# Fitting a nanobody to a hemerythrin-like domain

Let's begin with a histidine. It sat on a helix of our target, a hemerythrin-like domain-containing protein from Chitinophagaceae, where the loops of a 118-residue nanobody met around it.

The target sequence: MKPQTPIKRHPAIVSFSKDHHFGLLLVWKIRQGLQNAIQADRISHYVLYFFKEDLEKHFKDEEQLLFSKLPAGDPLRKQAEADHQTIYKLIAAIEKAKTDTRLLSQLADALEQHIRFEERELFNHLQNNFSSEDLEITAGRYPTRSETLEEKWKDTFWVIKK

The starting nanobody: EVQLQASGGGLVQPGGSLRLSCAASGITVSDSLMSWYRQAPGKQREVVATIFIDGTKGYQDSVEGRFTISRDMAKNTVYLQMNSLKPEDTAVYFCNAESYENLAVDYWGQGTQVTVSS

Co-folded model of the target and the binder:
Amino acid sequence: MKPQTPIKRHPAIVSFSKDHHFGLLLVWKIRQGLQNAIQADRISHYVLYFFKEDLEKHFKDEEQLLFSKLPAGDPLRKQAEADHQTIYKLIAAIEKAKTDTRLLSQLADALEQHIRFEERELFNHLQNNFSSEDLEITAGRYPTRSETLEEKWKDTFWVIKK
Amino acid sequence: EVQLQASGGGLVQPGGSLRLSCAASGITVSDSLMSWYRQAPGKQREVVATIFIDGTKGYQDSVEGRFTISRDMAKNTVYLQMNSLKPEDTAVYFCNAESYENLAVDYWGQGTQVTVSS
């Protein structure tokens, strides 16, 4: 059993953690679509929509506001940047091959592993290596997410119809 | 301190129904990814049902159409309604929570035994 004690996030990082919840929801939606044999292009269109409307900005803000605070040679920064590049390449491949279910499965796995890496390793590393002043400047530049993308999307292929 | 209290298990015949409850404290169920897991003897723990903060519900294939996850914000409680129970549903059932604000660790309740026996 995992520990039952809450782990606090620094305010500068908590908004990024909130975004990760919706990233895990995307992972679940992809896997649900694949499990239920939904036409792959329907899943791909949602993935591309989510990337354009949310995930791309989330990644760019992490790169500009969080990763840049670490030395370029930092092993955790390198891993985070490599993960982002892998995901960017998978998105580009999905755009070119929207019916390829392997690419969708690979994206789900890569995104989940990346989110867990950031939460369990990178964010703790950042909190331990930056002054409170540096983190407060970052918090002032990354607003808390306030809207749901699902309200604008009509093809809810992940909803089980009975 | 976060606590998840799972209850409602029991012995039922095949085709019967049970309703499991997971009362939460120290965490808000509407601000958390809430899941039910089960573990049969000698097997790995597996996810059965999940409800996301936006209310989206997901189910394992083997329980789809028979089980329903839901939550009651006023009671800060998550439920698993289990209908048309089968012997293969026999397991210890656990609730799990992942906080919207920190996904570094999840929280587990104590299990409740469900036994389906003819």

That histidine was His21, with numbering sequential along each chain rather than by an antibody scheme. Every structure and outcome here was computed, not measured. Each design was made from the best so far, which we'll call the parent sequence.

## 1. D106Y

Benchmarked against the parent sequence, D106Y ranked about equally for predicted binding. Neither aspartate nor tyrosine at this CDR3 position made steady contact with the target, which probably explains the indifference. The parent stayed.

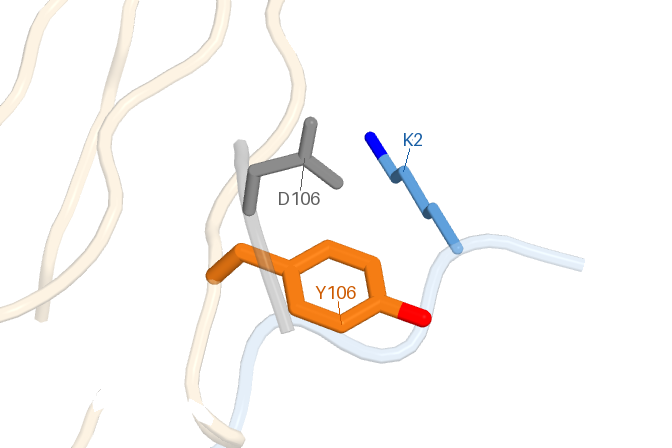
D106Y near the target's Lys2, with the old side chain gray, the new one orange and the target blue. The close-ups each come from a single predicted structure, whose polar contacts are dashed; only those that persist from model to model count as bonds in the text.

## 2. F52S and Y107W

This variant was predicted to bind far more weakly and was dropped. The binder's Phe52, in CDR2, had rested on the target's Leu25 and Trp28, and its Tyr107, in CDR3, on Pro6. No reliable pose emerged. Serine would leave that hydrophobic patch uncovered, though the tryptophan may share the blame.

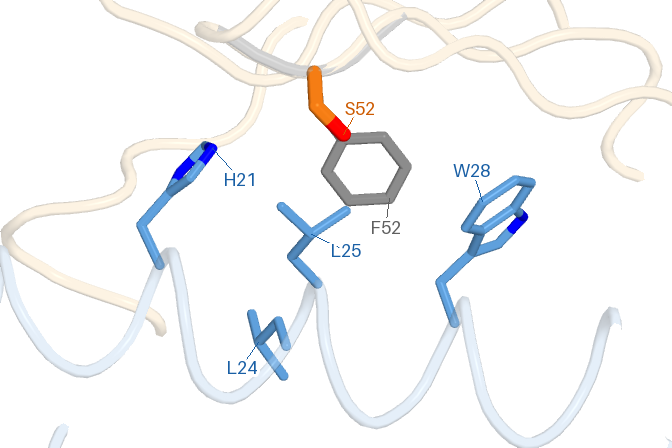
F52S laid onto the parent's pose, beside the target's His21, Leu25 and Trp28.

## 3. D54Y, N102F and A104N

These replacements destabilized the modelled complex, left its pose uncertain and were discarded. The binder's Asp54 had faced a like charge, the target's Glu150, while Ala104 only grazed the surface. Asn102 had hydrogen-bonded to the target's Ile7 backbone, which a phenylalanine side chain cannot do, so that was one plausible cost.

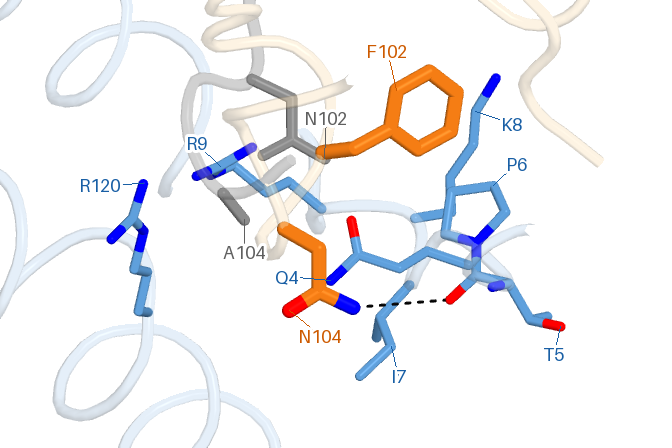
N102F and A104N by the target's Ile7, Arg9 and Arg120.

## 4. T56Y and A104N

Against the parent sequence, this pair ranked lower for predicted binding and was set aside. Thr56 in CDR2 had nestled against the target's Leu25 and Trp28. Both replacements added bulk, but without a trustworthy pose we could only suspect crowding.

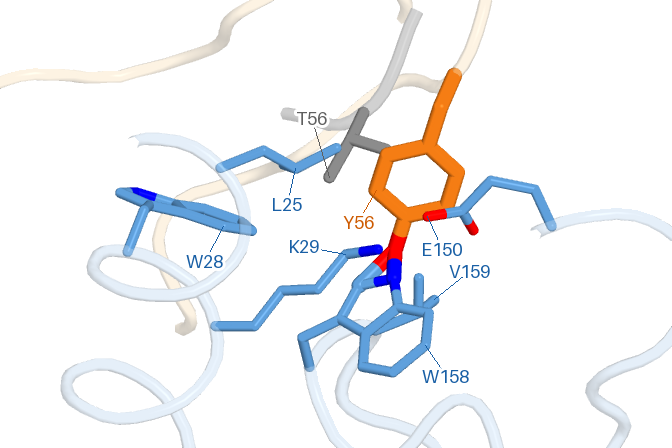
T56Y near the target's Leu25, Trp28 and Trp158.

## 5. L33Y, T56V and V105N

The variant was expected to bind more weakly, so the parent stayed. The binder's Leu33 had touched the target's His21, Thr56 the Leu25–Trp28 patch, and Val105 Ile7. The new pose was unresolved. A bulky ring at 33 or a polar amide at 105 might have spoiled a snug nonpolar contact.

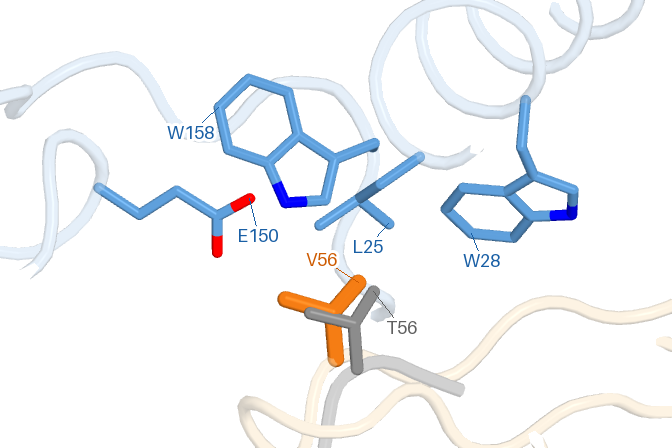
T56V beside the target's Leu25 and Trp28.

## 6. K57F

K57F stabilized the predicted complex and became the parent sequence. Yet phenylalanine, like lysine before it, only brushed the target's Trp28. The gains appeared elsewhere: the binder's Val2 made a backbone hydrogen bond with Gln4, Phe52 reached His21, and Ala104 settled against Glu119. The benefit may have been indirect.

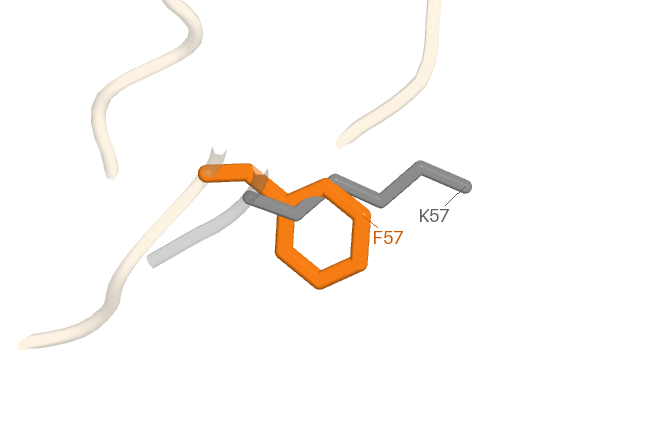
K57F, with no target residue close enough to draw.

## 7. L33I, Y100T and A104G

Compared with the parent sequence, this trio ranked far higher for predicted binding and was carried forward. The binder's Ile33 kept the contact with the target's His21. Tyr100 had spread across Lys18, His21 and Phe22; the smaller Thr100 retained His21 and formed a backbone-to-backbone hydrogen bond with Lys18. Gly104 exchanged alanine's packing on Glu119 for a hydrogen bond from its own backbone.

Smaller side chains perhaps let CDR3 sit closer, although no replacement could be credited alone.

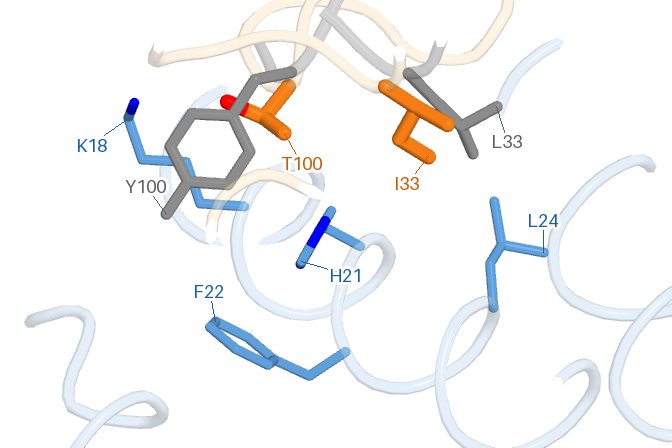
Y100T and L33I around the target's Lys18, His21 and Phe22.

## 8. I53N and F57I

Predicted binding was far weaker, and the pair was dropped. Ile53 in CDR2 had met the target's His21 through both packing and a backbone hydrogen bond, while Phe57 skimmed Trp28 and Ile160. No dependable pose remained; polar asparagine may have been a poor partner for the histidine ring.

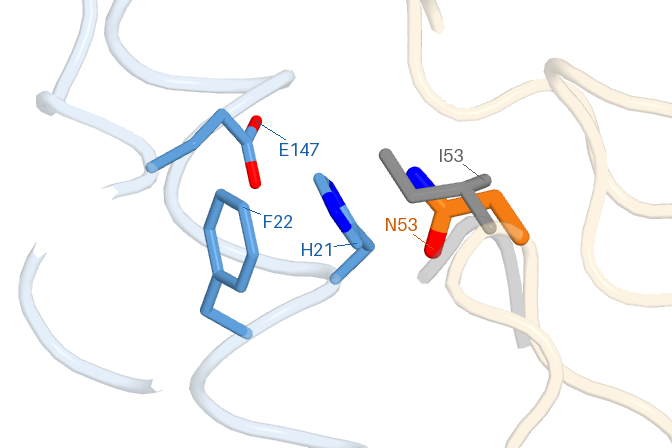
I53N near the target's His21 and Phe22.

## 9. I53V and D54E

These replacements stabilized the computed complex and gave us a new parent. The binder's Val53 preserved isoleucine's contacts with the target's His21, and Glu54 still faced the like charge of Glu150. In CDR3, Thr100 gained a hydrogen bond to Lys18 while Asn102 lost its bond to Ile7. These contacts offered no clear explanation.

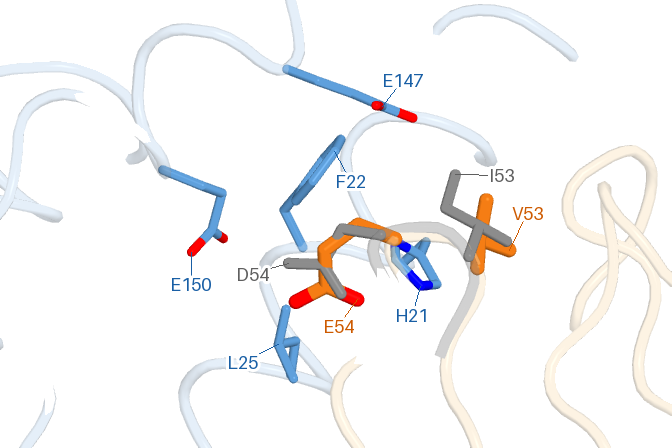
D54E and I53V near the target's His21, Leu25 and Glu150.

## 10. V53I and G104A

Set against the parent sequence, these reversions ranked far lower for predicted binding and were discarded. The binder's Ile53 held the target's His21 as valine had. Ala104 leaned on Glu119 and Arg120 but lacked glycine's backbone bond. Thr100 also lost a hydrogen bond to Lys18 and Leu103 one to Arg116, though Asn102 regained its bond to Ile7. I'd suspect the added methyl at 104, but it was never tested alone.

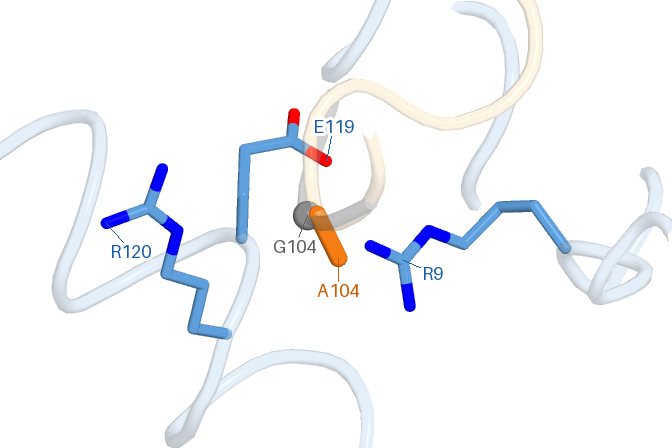
G104A beside the target's Arg9, Glu119 and Arg120.

## 11. G58L and L103R

This variant was predicted to bind far more weakly, and the parent stayed. The binder's Gly58 had hardly reached the target's Trp28. Leu103, however, had lain against His20 and Glu119, its backbone bonding to Arg116 and Glu119. The pose became uncertain, possibly because a long, charged arginine fitted that space badly.

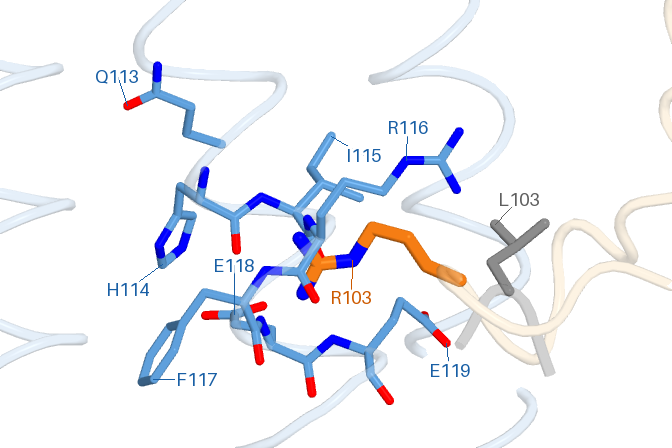
L103R laid onto the parent's pose, near the target's Arg116 and Glu119.

## 12. L103E and Y107T

The pair greatly destabilized the modelled complex and was dropped, with no convincing pose. Glutamate would put a negative charge beside the target's Glu119. Threonine also removed the binder's Tyr107 ring, which had rested on Gln4 and hydrogen-bonded to the Ile7 backbone.

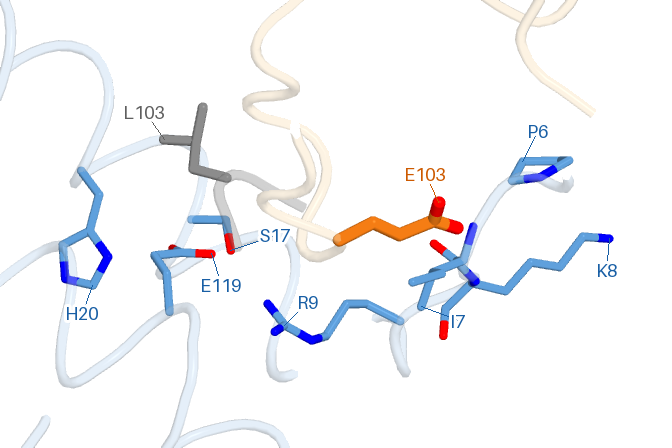
L103E laid onto the parent's pose, near the target's His20 and Glu119.

## 13. V53A and L103K

Benchmarked against the parent sequence, this design ranked far lower for predicted binding and was not kept. Its pose was unreliable. Alanine offered the target's His21 less surface than valine, and lysine again put a charge where leucine had packed. Either charge seemed unwelcome at the binder's position 103, although each came with another replacement.

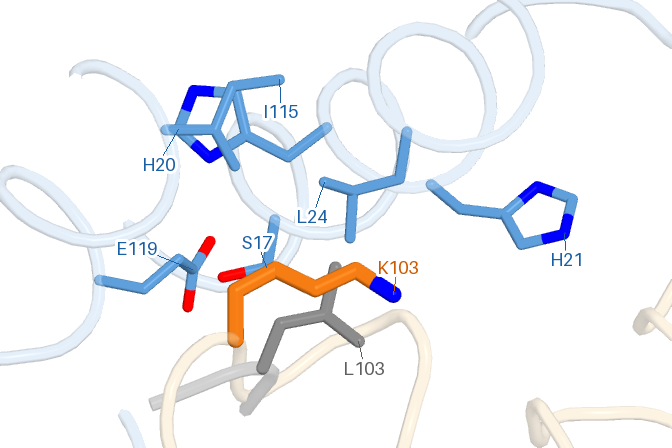
L103K laid onto the parent's pose, among the target's His20, His21 and Glu119.

## 14. Y59N and S99Y

This variant was predicted to bind more tightly and became the parent. The binder's Tyr59 had no steady contact by then, and Asn59 merely grazed the target's Gln32, Gln35 and Ile160. Neither serine nor tyrosine at 99 engaged the target steadily. Elsewhere, Glu101 regained packing on Lys18 and Asn102 its bond to Ile7, while Thr100 and Leu103 lost bonds to Lys18 and Arg116. That trade left the gain unexplained.

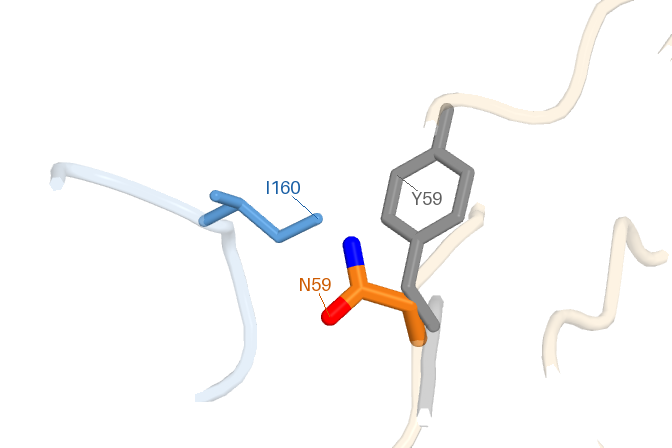
Y59N near the target's Ile160.

## 15. V53Y and E54S

These replacements greatly destabilized the predicted complex and were discarded. The binder's Tyr53 still touched the target's His21 but lost valine's backbone hydrogen bond, perhaps because the ring displaced the loop. Ser54, like glutamate, made only glancing contact. A new hydrogen bond from Thr56 to Glu150 evidently did not compensate.

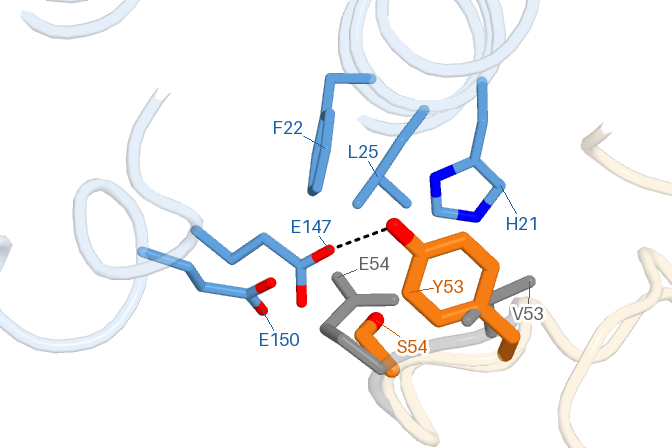
V53Y and E54S near the target's His21, Leu25 and Glu150.

## 16. F52L and Y107M

Against the parent sequence, this pair ranked far lower for predicted binding and was dropped. The binder's Phe52 had spanned the target's His21, Leu25 and Trp28, while Tyr107 lay on Gln4. No secure pose was found. Both new residues were hydrophobic, so ring shape may have mattered at one position or both.

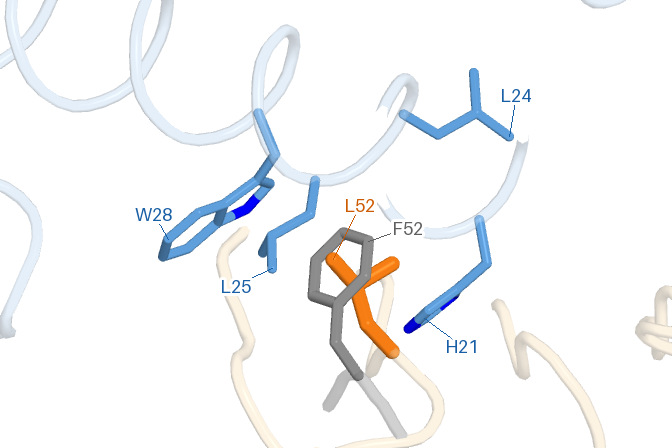
F52L beside the target's His21, Leu25 and Trp28.

## 17. I33G

I33G was predicted to bind far more weakly, so the parent stayed. It removed the CDR1 side chain that had rested on the target's His21, and the pose became uncertain. This lone replacement showed the position mattered, probably for packing and perhaps for supporting the loop.

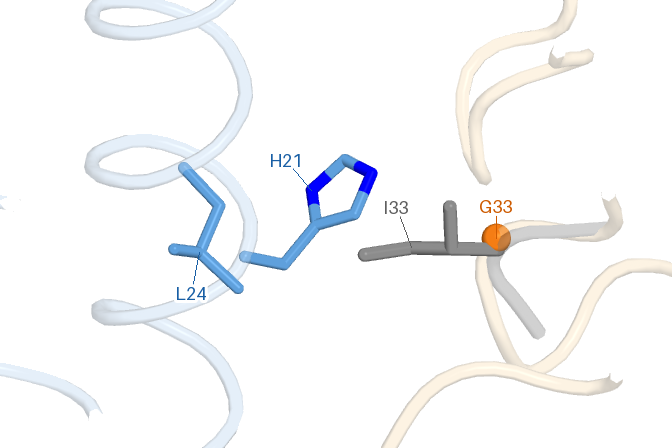
I33G laid onto the parent's pose, near the target's His21 and Leu24.

## What this target wants

Design 14 was the best overall, ranking far above the start for predicted binding, with a confidently modelled interface. It carried L33I, I53V, D54E, K57F, Y59N, S99Y, Y100T and A104G.

Its sequence: EVQLQASGGGLVQPGGSLRLSCAASGITVSDSIMSWYRQAPGKQREVVATIFVEGTFGNQDSVEGRFTISRDMAKNTVYLQMNSLKPEDTAVYFCNAEYTENLGVDYWGQGTQVTVSS

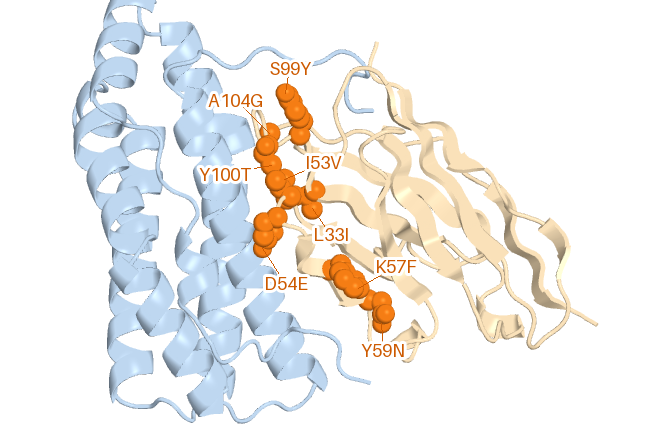
The final complex, with the target pale blue, the binder pale orange and the changed side chains as orange spheres.

So we return to the target's His21. The predictions favored surrounding it with compact binder side chains, Ile33, Val53 and Thr100, together with Leu103 and an aromatic Phe52 that also covered Leu25 and Trp28. Thr56 shared that patch, and Phe57 ended up against Ile160.

In CDR3, they favored keeping Leu103 and Gly104, whose backbones bonded to the target's Glu119. The binder's Glu98 and Glu101 formed salt bridges with Arg116 and Lys18, though neither was varied. Asn102, Val105 and Tyr107 held the target's N-terminal loop.

The predictions argued against stripping the side chain from 33. More tentatively, since these replacements came in combination, they disfavored losing the ring at 52, straying far from valine at 53, placing a charge at 103, or adding bulk at 104.